A phenylalanine on a loop of the lasso peptide biosynthesis B2 protein from Actinomycetes marks the site targeted here, alongside a largely nonpolar patch of strands and helices. The binder is a 71-residue miniprotein. All structures are models, and computation, not experiment, decides whether a mutation strengthens, weakens or maintains binding.

Target: MTFEMSVRRGSRDPSLRRRVVTRVAITIAHLLRPLPPALLTRVLGVLRRGARTATYAEAEAARNRVLSASLGMNALKACLQRSLAVTILCRMSGAWPTWCAGVRKTPPFTAHAWIEAEGRSVGEPGVSEVYVCMLRVAPLVRQPPLLM

Starting binder: QELSDEKMKKFGRFLFRKLEEDPDFDIEEAAIEFAKKNLSPEEYEALKDMLPGYAKFLKKVKKGGFFGAAQ

Structure prediction before any mutation:
């Protein structure tokens, strides 16, 4: 099987291209991290223009790619950069998930950022029961499921 | 005595506005201002119990921004 991978059409590896695109998304997310919340939501609001609504499968796949590209993205403290990177990676494929941020409902009060698609959190079960969503940047175009 | 998710969201947005206007605002005064327009006396008592936690949170936000309080 490894020797079959050496027989490739052209000079590019689709898996390598996918990894490079993912790292670009992570870098853009890093550059967005220091923005104040109001400015961040405006920038995301502009970036979502023209994108279709991401399916859960698309958002989950993007999340898995971000986590595979950087082990630090699994950390709780990385939630902002992780959520932004997933959103940007989806955008680079023409789709937009719902980007969310909020504050824990009960003490100790902490901020958190996460992704939703098809009305559910992606990769963080129960997040809507723990946090009040205070910032929300949803798709502008509601896209019905193709097979549902 | 309870604060709904919607009222907690409203209060959070209100606190952000206060913080942007004056980073040294008094959270007790802000809570009274918010309660006069938005809360019953019972809801205000619930909010008062949460104020020490909000004060700790805002201290973290002042130090590292909204997402500097993410842990």
């Amino acid at each position: 099987m490894t020797f079959e991978m050496s027989v490739r059409r052209g000079s590019r590896d689709p898996s390598l291209r996918r990894r490079v695109v993912t790292r670009v998304a992570i870098t853009i997310a890093h550059l967005l991290r220091p923005l104040p919340p109001a400015l961040l939501t405006r920038v995301l609001g502009v970036l979502r223009r023209g994108a279709r609504t991401a399916t859960y499968a698309e958002a989950e796949a993007a999340r898995n790619r971000v986590l595979s590209a950087s082990l630090g993205m699994n950390a709780l403290k990385a939630c902002l950069q992780r959520s932004l990177a997933v959103t940007i990676l989806c955008r680079m494929s023409g789709a937009w998930p719902t980007w969310c941020a909020g504050v824990r409902k009960t003490p100790p009060f902490t901020a958190h950022a996460w992704i939703e698609a098809e009305g559910r959190s992606v990769g963080e079960p129960g997040v809507s029961e723990v946090y009040v969503c205070m910032l929300r940047v949803a798709p502008l175009v509601r896209q019905p499921p193709l097979l549902m | 005595q309870e604060l709904s998710d919607e009222k907690m969201k409203k209060f959070g947005r209100f606190l952000f506005r206060k913080l942007e206007e004056d980073p040294d605002f008094d959270i007790e005064e802000a809570a009274i201002e918010f309660a006069k327009k938005n809360l019953s006396p019972e809801e205000y008592e619930a909010l008062k119990d949460m104020l020490p936690g909000y004060a700790k949170f805002l201290k973290k936000v002042k130090k590292g921004g909204f997402f500097g309080a993410a842990q």

That phenylalanine is the target's Phe109, and the binder's third helix lies against it. The binder's first helix meets target Lys105, Val132 and Met134, while its C-terminal loop reaches from Ala111 toward Pro37, Leu80 and Trp99. Each round mutates the best design so far and is compared with it.

Q: What does Lys9→Arg do in the binder's first helix?

A: It is predicted to be harmful. Lys9 rests against target Val132, but with arginine the binder cannot be placed reliably. The positive charge is kept, so the broader guanidinium tip may be a poor fit, though the contacts cannot confirm this.

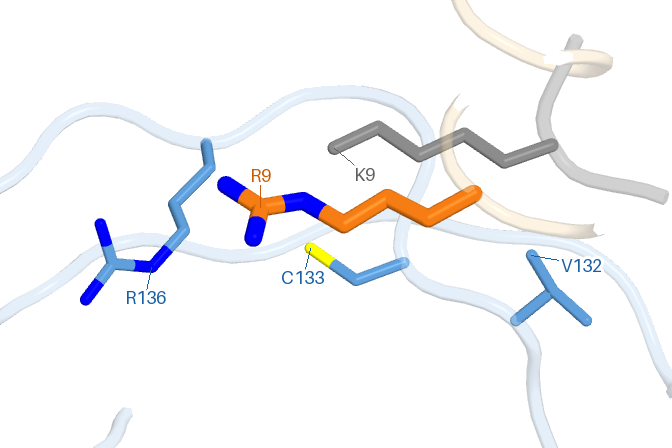
Lys9→Arg near Val132, Cys133 and Arg136, with the old side chain gray, the new one orange and target residues blue. Throughout, dashed lines are the polar contacts of just the one model drawn; some don't hold up in repeat predictions, and the text doesn't count them.

Q: How do Asp5→Asn, Phe16→Tyr and Gln71→Glu fare together?

A: The variant ranks worse, and its position on the target is uncertain. Asparagine lacks the charge behind Asp5's salt bridge to target Lys105, and tyrosine adds a hydroxyl where Phe16 meets Met134. Terminal Gln71 only grazes the target. The effects cannot be separated.

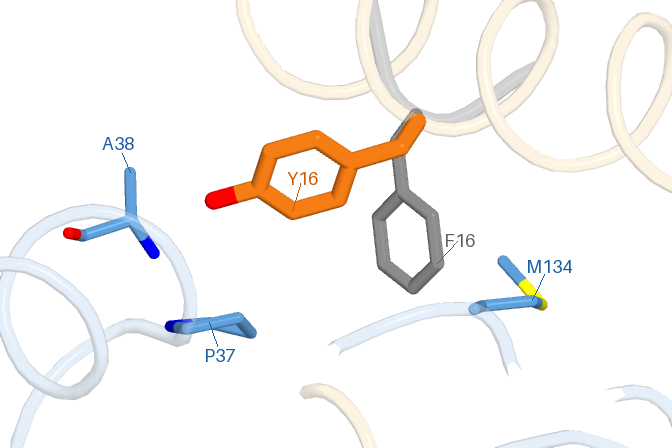
Phe16→Tyr, overlaid on the earlier pose, near target Pro37, Ala38 and Met134.

Q: What about Met50→Gln in the third helix?

A: This is expected to reduce affinity. Met50 leans on target Phe109, and the glutamine variant yields no dependable complex. A polar amide may be a weaker partner for that ring than methionine.

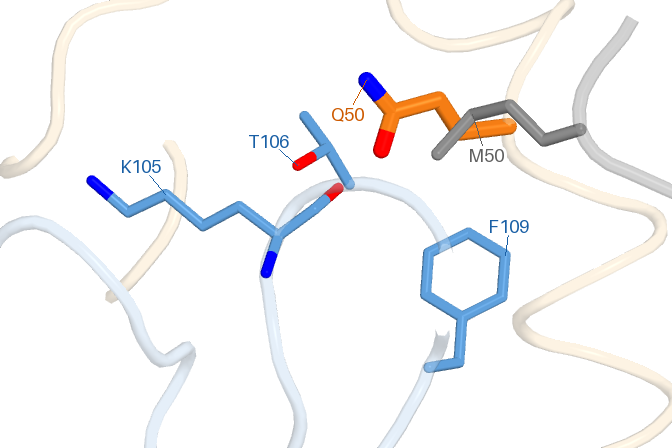
Met50→Gln beside target Lys105, Thr106 and Phe109.

Q: What happens with Phe16→Tyr, Phe57→Tyr and Phe66→Ile?

A: The combination is predicted to be harmful. Besides Phe16's contact with target Met134, Phe57 covers Val103, Phe109, Thr110 and Ala111, and Phe66 sits among Pro37, Gly102, Val103 and Ala111. Adding hydroxyls and removing a ring may disturb these mostly nonpolar contacts, but the variant has no clear placement to inspect.

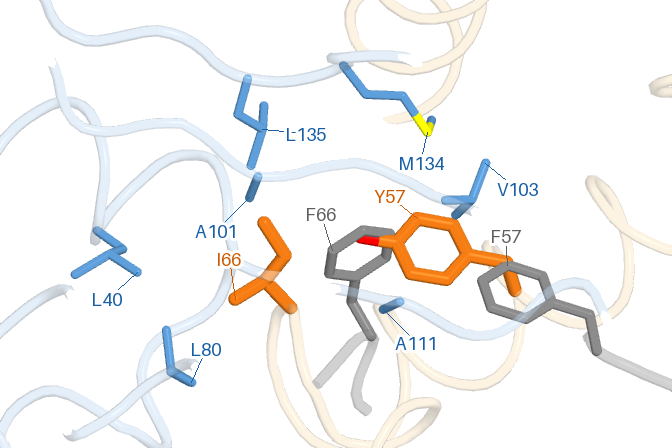
Phe66→Ile and Phe57→Tyr among target residues including Ala101, Val103, Ala111 and Met134.

Q: How does Arg13→Phe in the first helix turn out?

A: It is expected to enhance affinity greatly, and it is carried forward. Arg13 hardly reaches target Met134, whereas phenylalanine settles against Met134 and Leu135. Binder Lys9 also shifts from Val132 to Met134. The likely gain comes from covering greasy strand residues with a ring in place of a charged group.

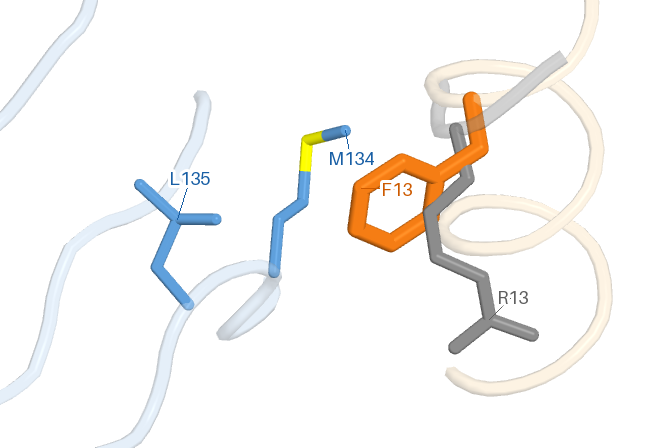
Arg13→Phe next to target Met134 and Leu135.

Q: What does Phe57→Tyr do alone?

A: It ranks far worse. Tyrosine touches the same target residues as phenylalanine, namely Val103, Phe109 and Thr110, while binder Lys9 moves back from Met134 to Val132. These contacts do not explain so large a drop. Possibly the hydroxyl loses access to water without finding a hydrogen-bond partner.

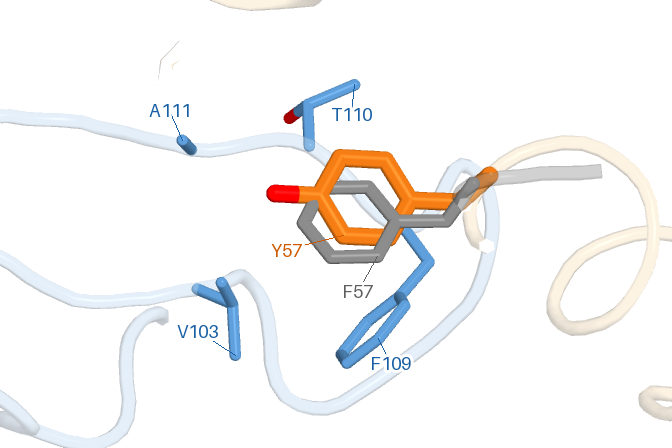
Phe57→Tyr with target Val103, Phe109, Thr110 and Ala111.

Q: And Phe16→Trp?

A: The mutation is predicted to be very harmful. Phe16 lies against target Met134, and with tryptophan no trustworthy binding arrangement emerges. The larger indole may crowd the interface or the binder's own core.

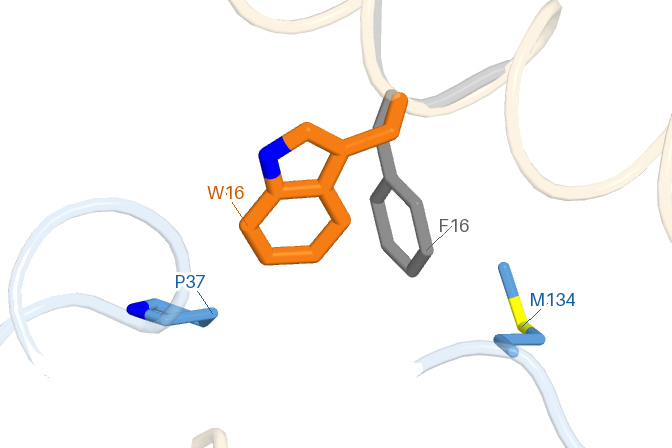
Phe16→Trp, overlaid on the earlier pose, near target Pro37 and Met134.

Q: What comes of Gly12→Ser, Tyr54→Lys and Phe66→Tyr?

A: A large loss of affinity is expected, and the complex is poorly defined. Serine adds a polar group where Gly12 skims target Met134, lysine puts a charge where Tyr54 meets Phe109, and tyrosine brings a hydroxyl to Phe66's place by Pro37 and Val103. Any of these could clash with its nonpolar surroundings.

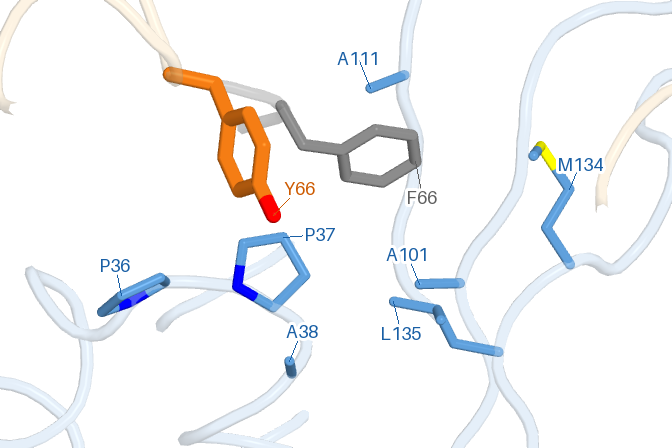
Phe66→Tyr, overlaid on the earlier pose, near target Pro37, Ala101, Ala111 and Met134.

Q: How does Phe66→Val fare in the C-terminal loop?

A: Far worse, by the ranking. The phenyl ring spans target Pro37, Gly102, Val103 and Ala111, and with valine the model cannot settle on a placement. Valine is nonpolar too, so size and shape probably matter, which would also fit the results of the isoleucine and tyrosine variants.

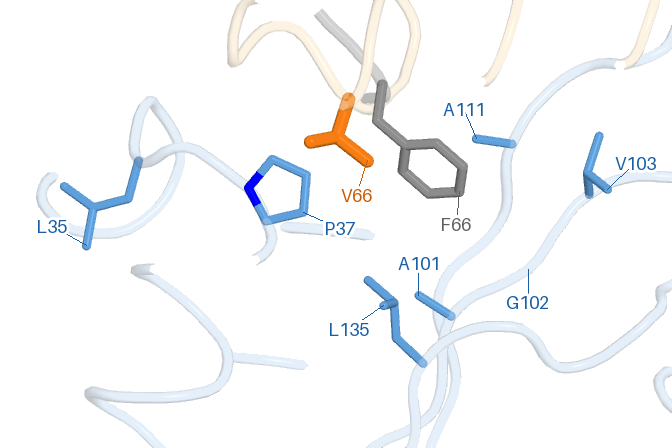
Phe66→Val among target Pro37, Gly102, Val103 and Ala111.

Q: What is the effect of Asp5→Ala, Tyr54→Ile and Phe57→Tyr?

A: Together they are predicted to be strongly harmful, leaving the binder's position in doubt. Alanine cannot form the salt bridge to target Lys105, and isoleucine removes a ring beside Phe109. Since Phe57→Tyr ranks far worse by itself, little can be concluded about its companions.

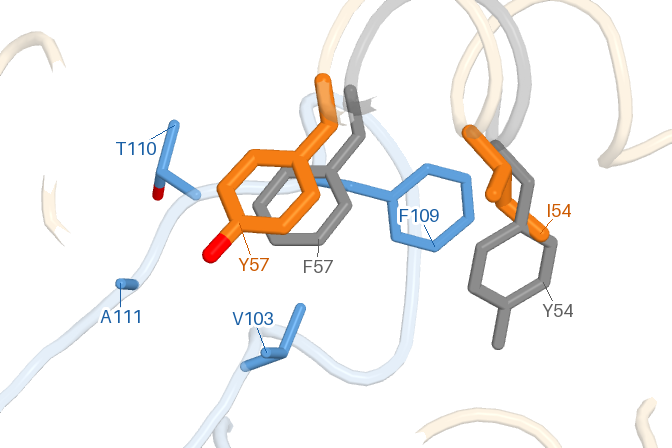
Phe57→Tyr and Tyr54→Ile near target Val103, Phe109, Thr110 and Ala111.

Q: What does Met50→Leu do?

A: It is predicted to be helpful and joins Phe13 in the best design so far. Leucine keeps methionine's contact with target Phe109 and adds Pro107. Its branched, nonpolar end seems to fit this target loop more closely.

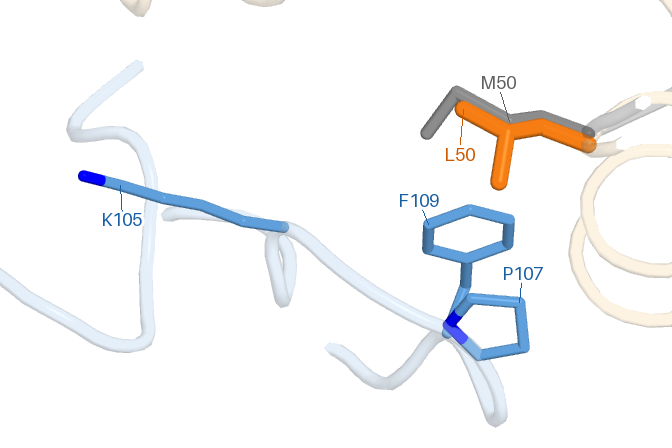
Met50→Leu beside target Lys105, Pro107 and Phe109.

Q: How about Lys9→Met, Phe13→Leu and Tyr54→His?

A: This set ranks far worse and gives no reliable complex. Lys9 and Phe13 both touch target Met134, and Tyr54 touches Phe109. Giving up the helpful ring at position 13 is a plausible cause, but so are the lost charge at 9 and the smaller, more polar ring at 54.

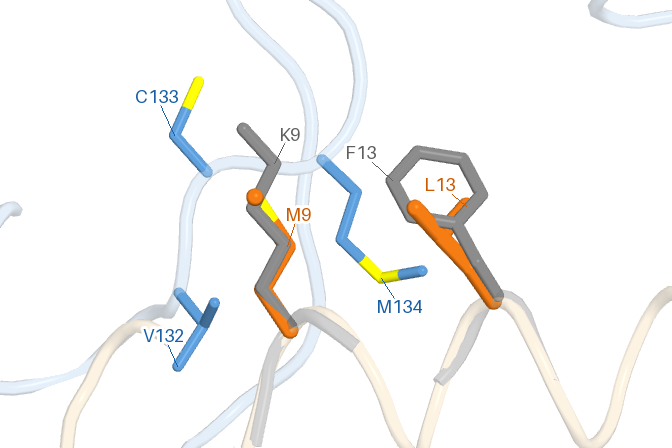
Lys9→Met and Phe13→Leu, overlaid on the earlier pose, near target Val132, Cys133 and Met134.

Q: What follows from Gly12→Ile, Leu50→Gln and Ala70→Met?

A: The trio is expected to enhance affinity, and all three are kept. Where glycine scarcely meets target Met134, Ile12 presses against it and Val103. Met70 extends alanine's contact with Ala111 to Cys79, Leu80, His112 and Ala113. Gln50 retains Phe109 but gives up Pro107.

Other contacts shift too: binder Asp5 gains Val132, Met8 gains Phe109, and Phe66 takes over Ala101 from Phe67, while Phe16 leaves Met134 and Phe57 leaves Ala111. The larger nonpolar side chains at 12 and 70 probably fill unused space, perhaps outweighing a cost from glutamine, which ranks worse when tried alone in the starting design. No single mutation can take the credit.

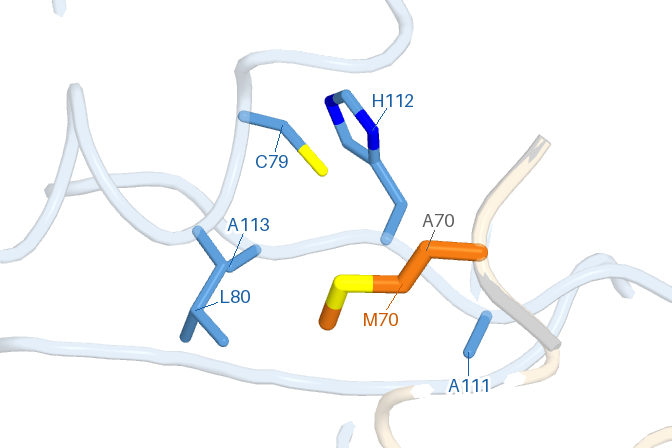
Ala70→Met with target Cys79, Leu80, Ala111, His112 and Ala113.

Q: What does Met8→Thr change in the first helix?

A: It is predicted to be harmless, ranking about the same, and is not adopted. Methionine reaches target Lys105, Phe109 and Val132, while the shorter threonine keeps only Val132. The extra reach apparently contributes little.

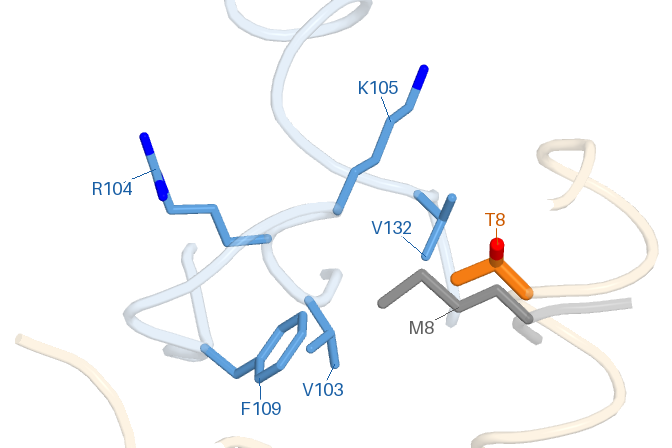
Met8→Thr near target Lys105, Phe109 and Val132.

Q: How do Asp5→Leu, Tyr54→Phe and Phe67→Leu perform?

A: They are expected to reduce affinity sharply. Leu5 still touches target Lys105 but loses the salt bridge and Val132, while Phe54 keeps Phe109. Phe67 nestles among Pro37, Leu40, Leu80, Trp99 and Leu135, of which leucine retains only Leu80. Contacts elsewhere are both gained and lost. The emptier pocket and missing charge pair are likely causes, though neither is isolated.

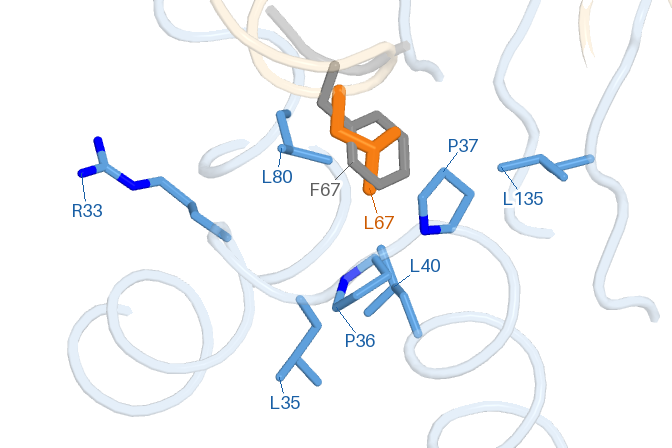
Phe67→Leu near target Pro37, Leu40, Leu80 and Leu135.

Q: What about Gln1→Pro at the binder's N-terminus?

A: The ranking is essentially unchanged, and Gln1 stays. Neither residue makes lasting contact with the target, which probably explains the indifference.

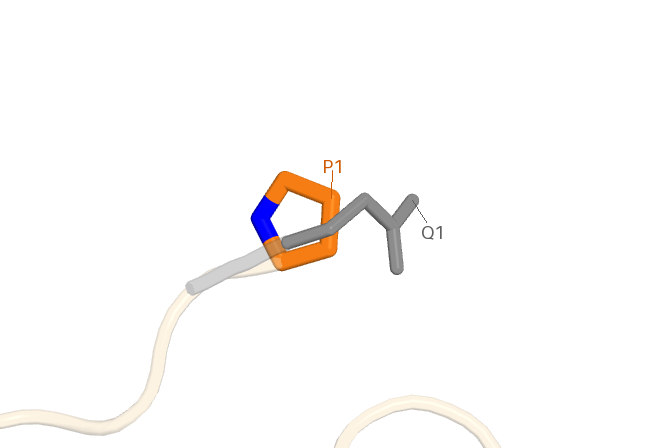
Gln1→Pro, with no target residue close enough to draw.

Q: What does Phe67→His do?

A: It is predicted to be harmful. Histidine keeps target Leu80 and picks up Arg33, but loses Pro37, Leu40, Trp99 and Leu135. Neighbouring binder Phe66 also parts from Gly102 and Met134. A smaller, polar ring seems unable to fill this hydrophobic pocket.

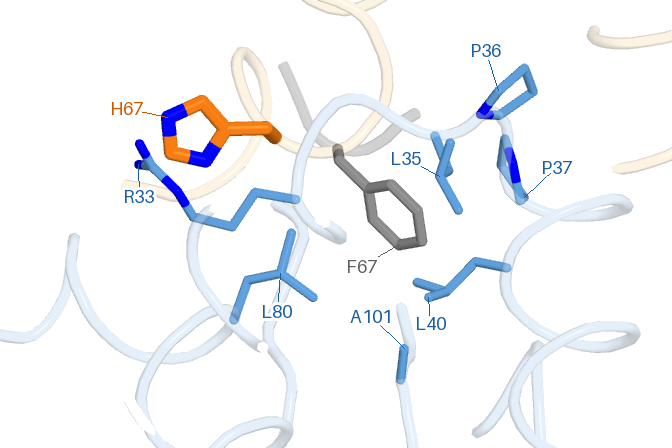
Phe67→His near target Arg33, Pro37, Leu40 and Leu80.

Q: How do Lys9→Leu, Phe67→Thr and Gln71→Glu turn out?

A: The variant ranks worse. Leu9 keeps target Met134 and adds Val132, binder Phe16 regains Met134, and position 71 still only brushes the surface. Thr67, however, holds just Leu80 of its former pocket. That loss is the likeliest cause, since it echoes the leucine and histidine variants.

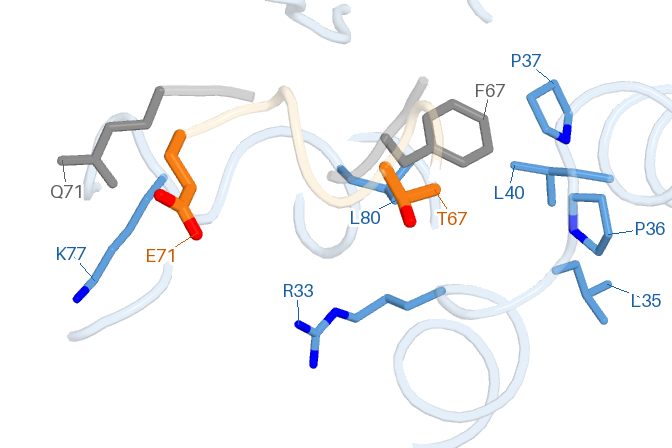
Phe67→Thr and Gln71→Glu near target Pro37, Leu40, Lys77 and Leu80.

The best design overall carries Gly12→Ile, Arg13→Phe, Met50→Gln and Ala70→Met. It ranks far better than the start, and its interface is predicted with confidence.

Final binder: QELSDEKMKKFIFFLFRKLEEDPDFDIEEAAIEFAKKNLSPEEYEALKDQLPGYAKFLKKVKKGGFFGAMQ

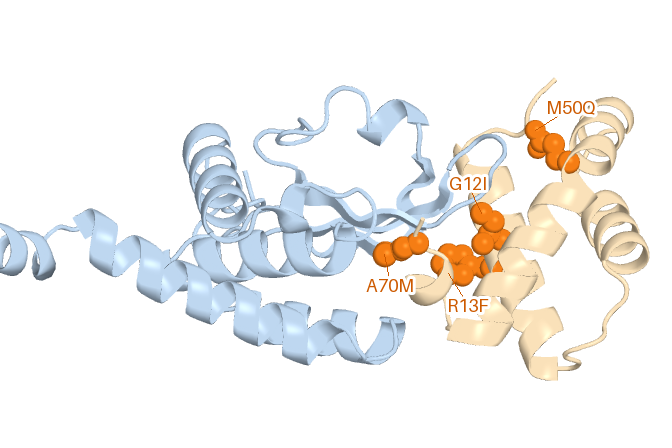
The final complex, with the target pale blue, the binder pale orange and side chains that differ from the start as orange spheres.

For this target, the predictions favor broad nonpolar coverage. The clearest gain is phenylalanine at binder position 13, against target Met134. Phenylalanine is also preferred at 57, by Val103 and Phe109; at 66, between Pro37 and the strands; and at 67, in the pocket lined by Leu40, Leu80 and Trp99. Ile12 and Met70 extend this coverage, though they are supported only as part of a combination. Leucine is the best-supported choice at 50, beside Pro107 and Phe109, even though the final design has glutamine there.

Asp5's salt bridge to target Lys105 and Tyr54's contact with Phe109 look worth keeping, although neither position is tested alone. The backbone hydrogen bond from binder Ala69 to target Ala111 is present in both the starting and final models. Position 1 tolerates proline and position 8 threonine. The predictions argue against arginine at 9, tryptophan at 16, a hydroxyl on the ring at 57, and smaller or more polar side chains at 66 and 67.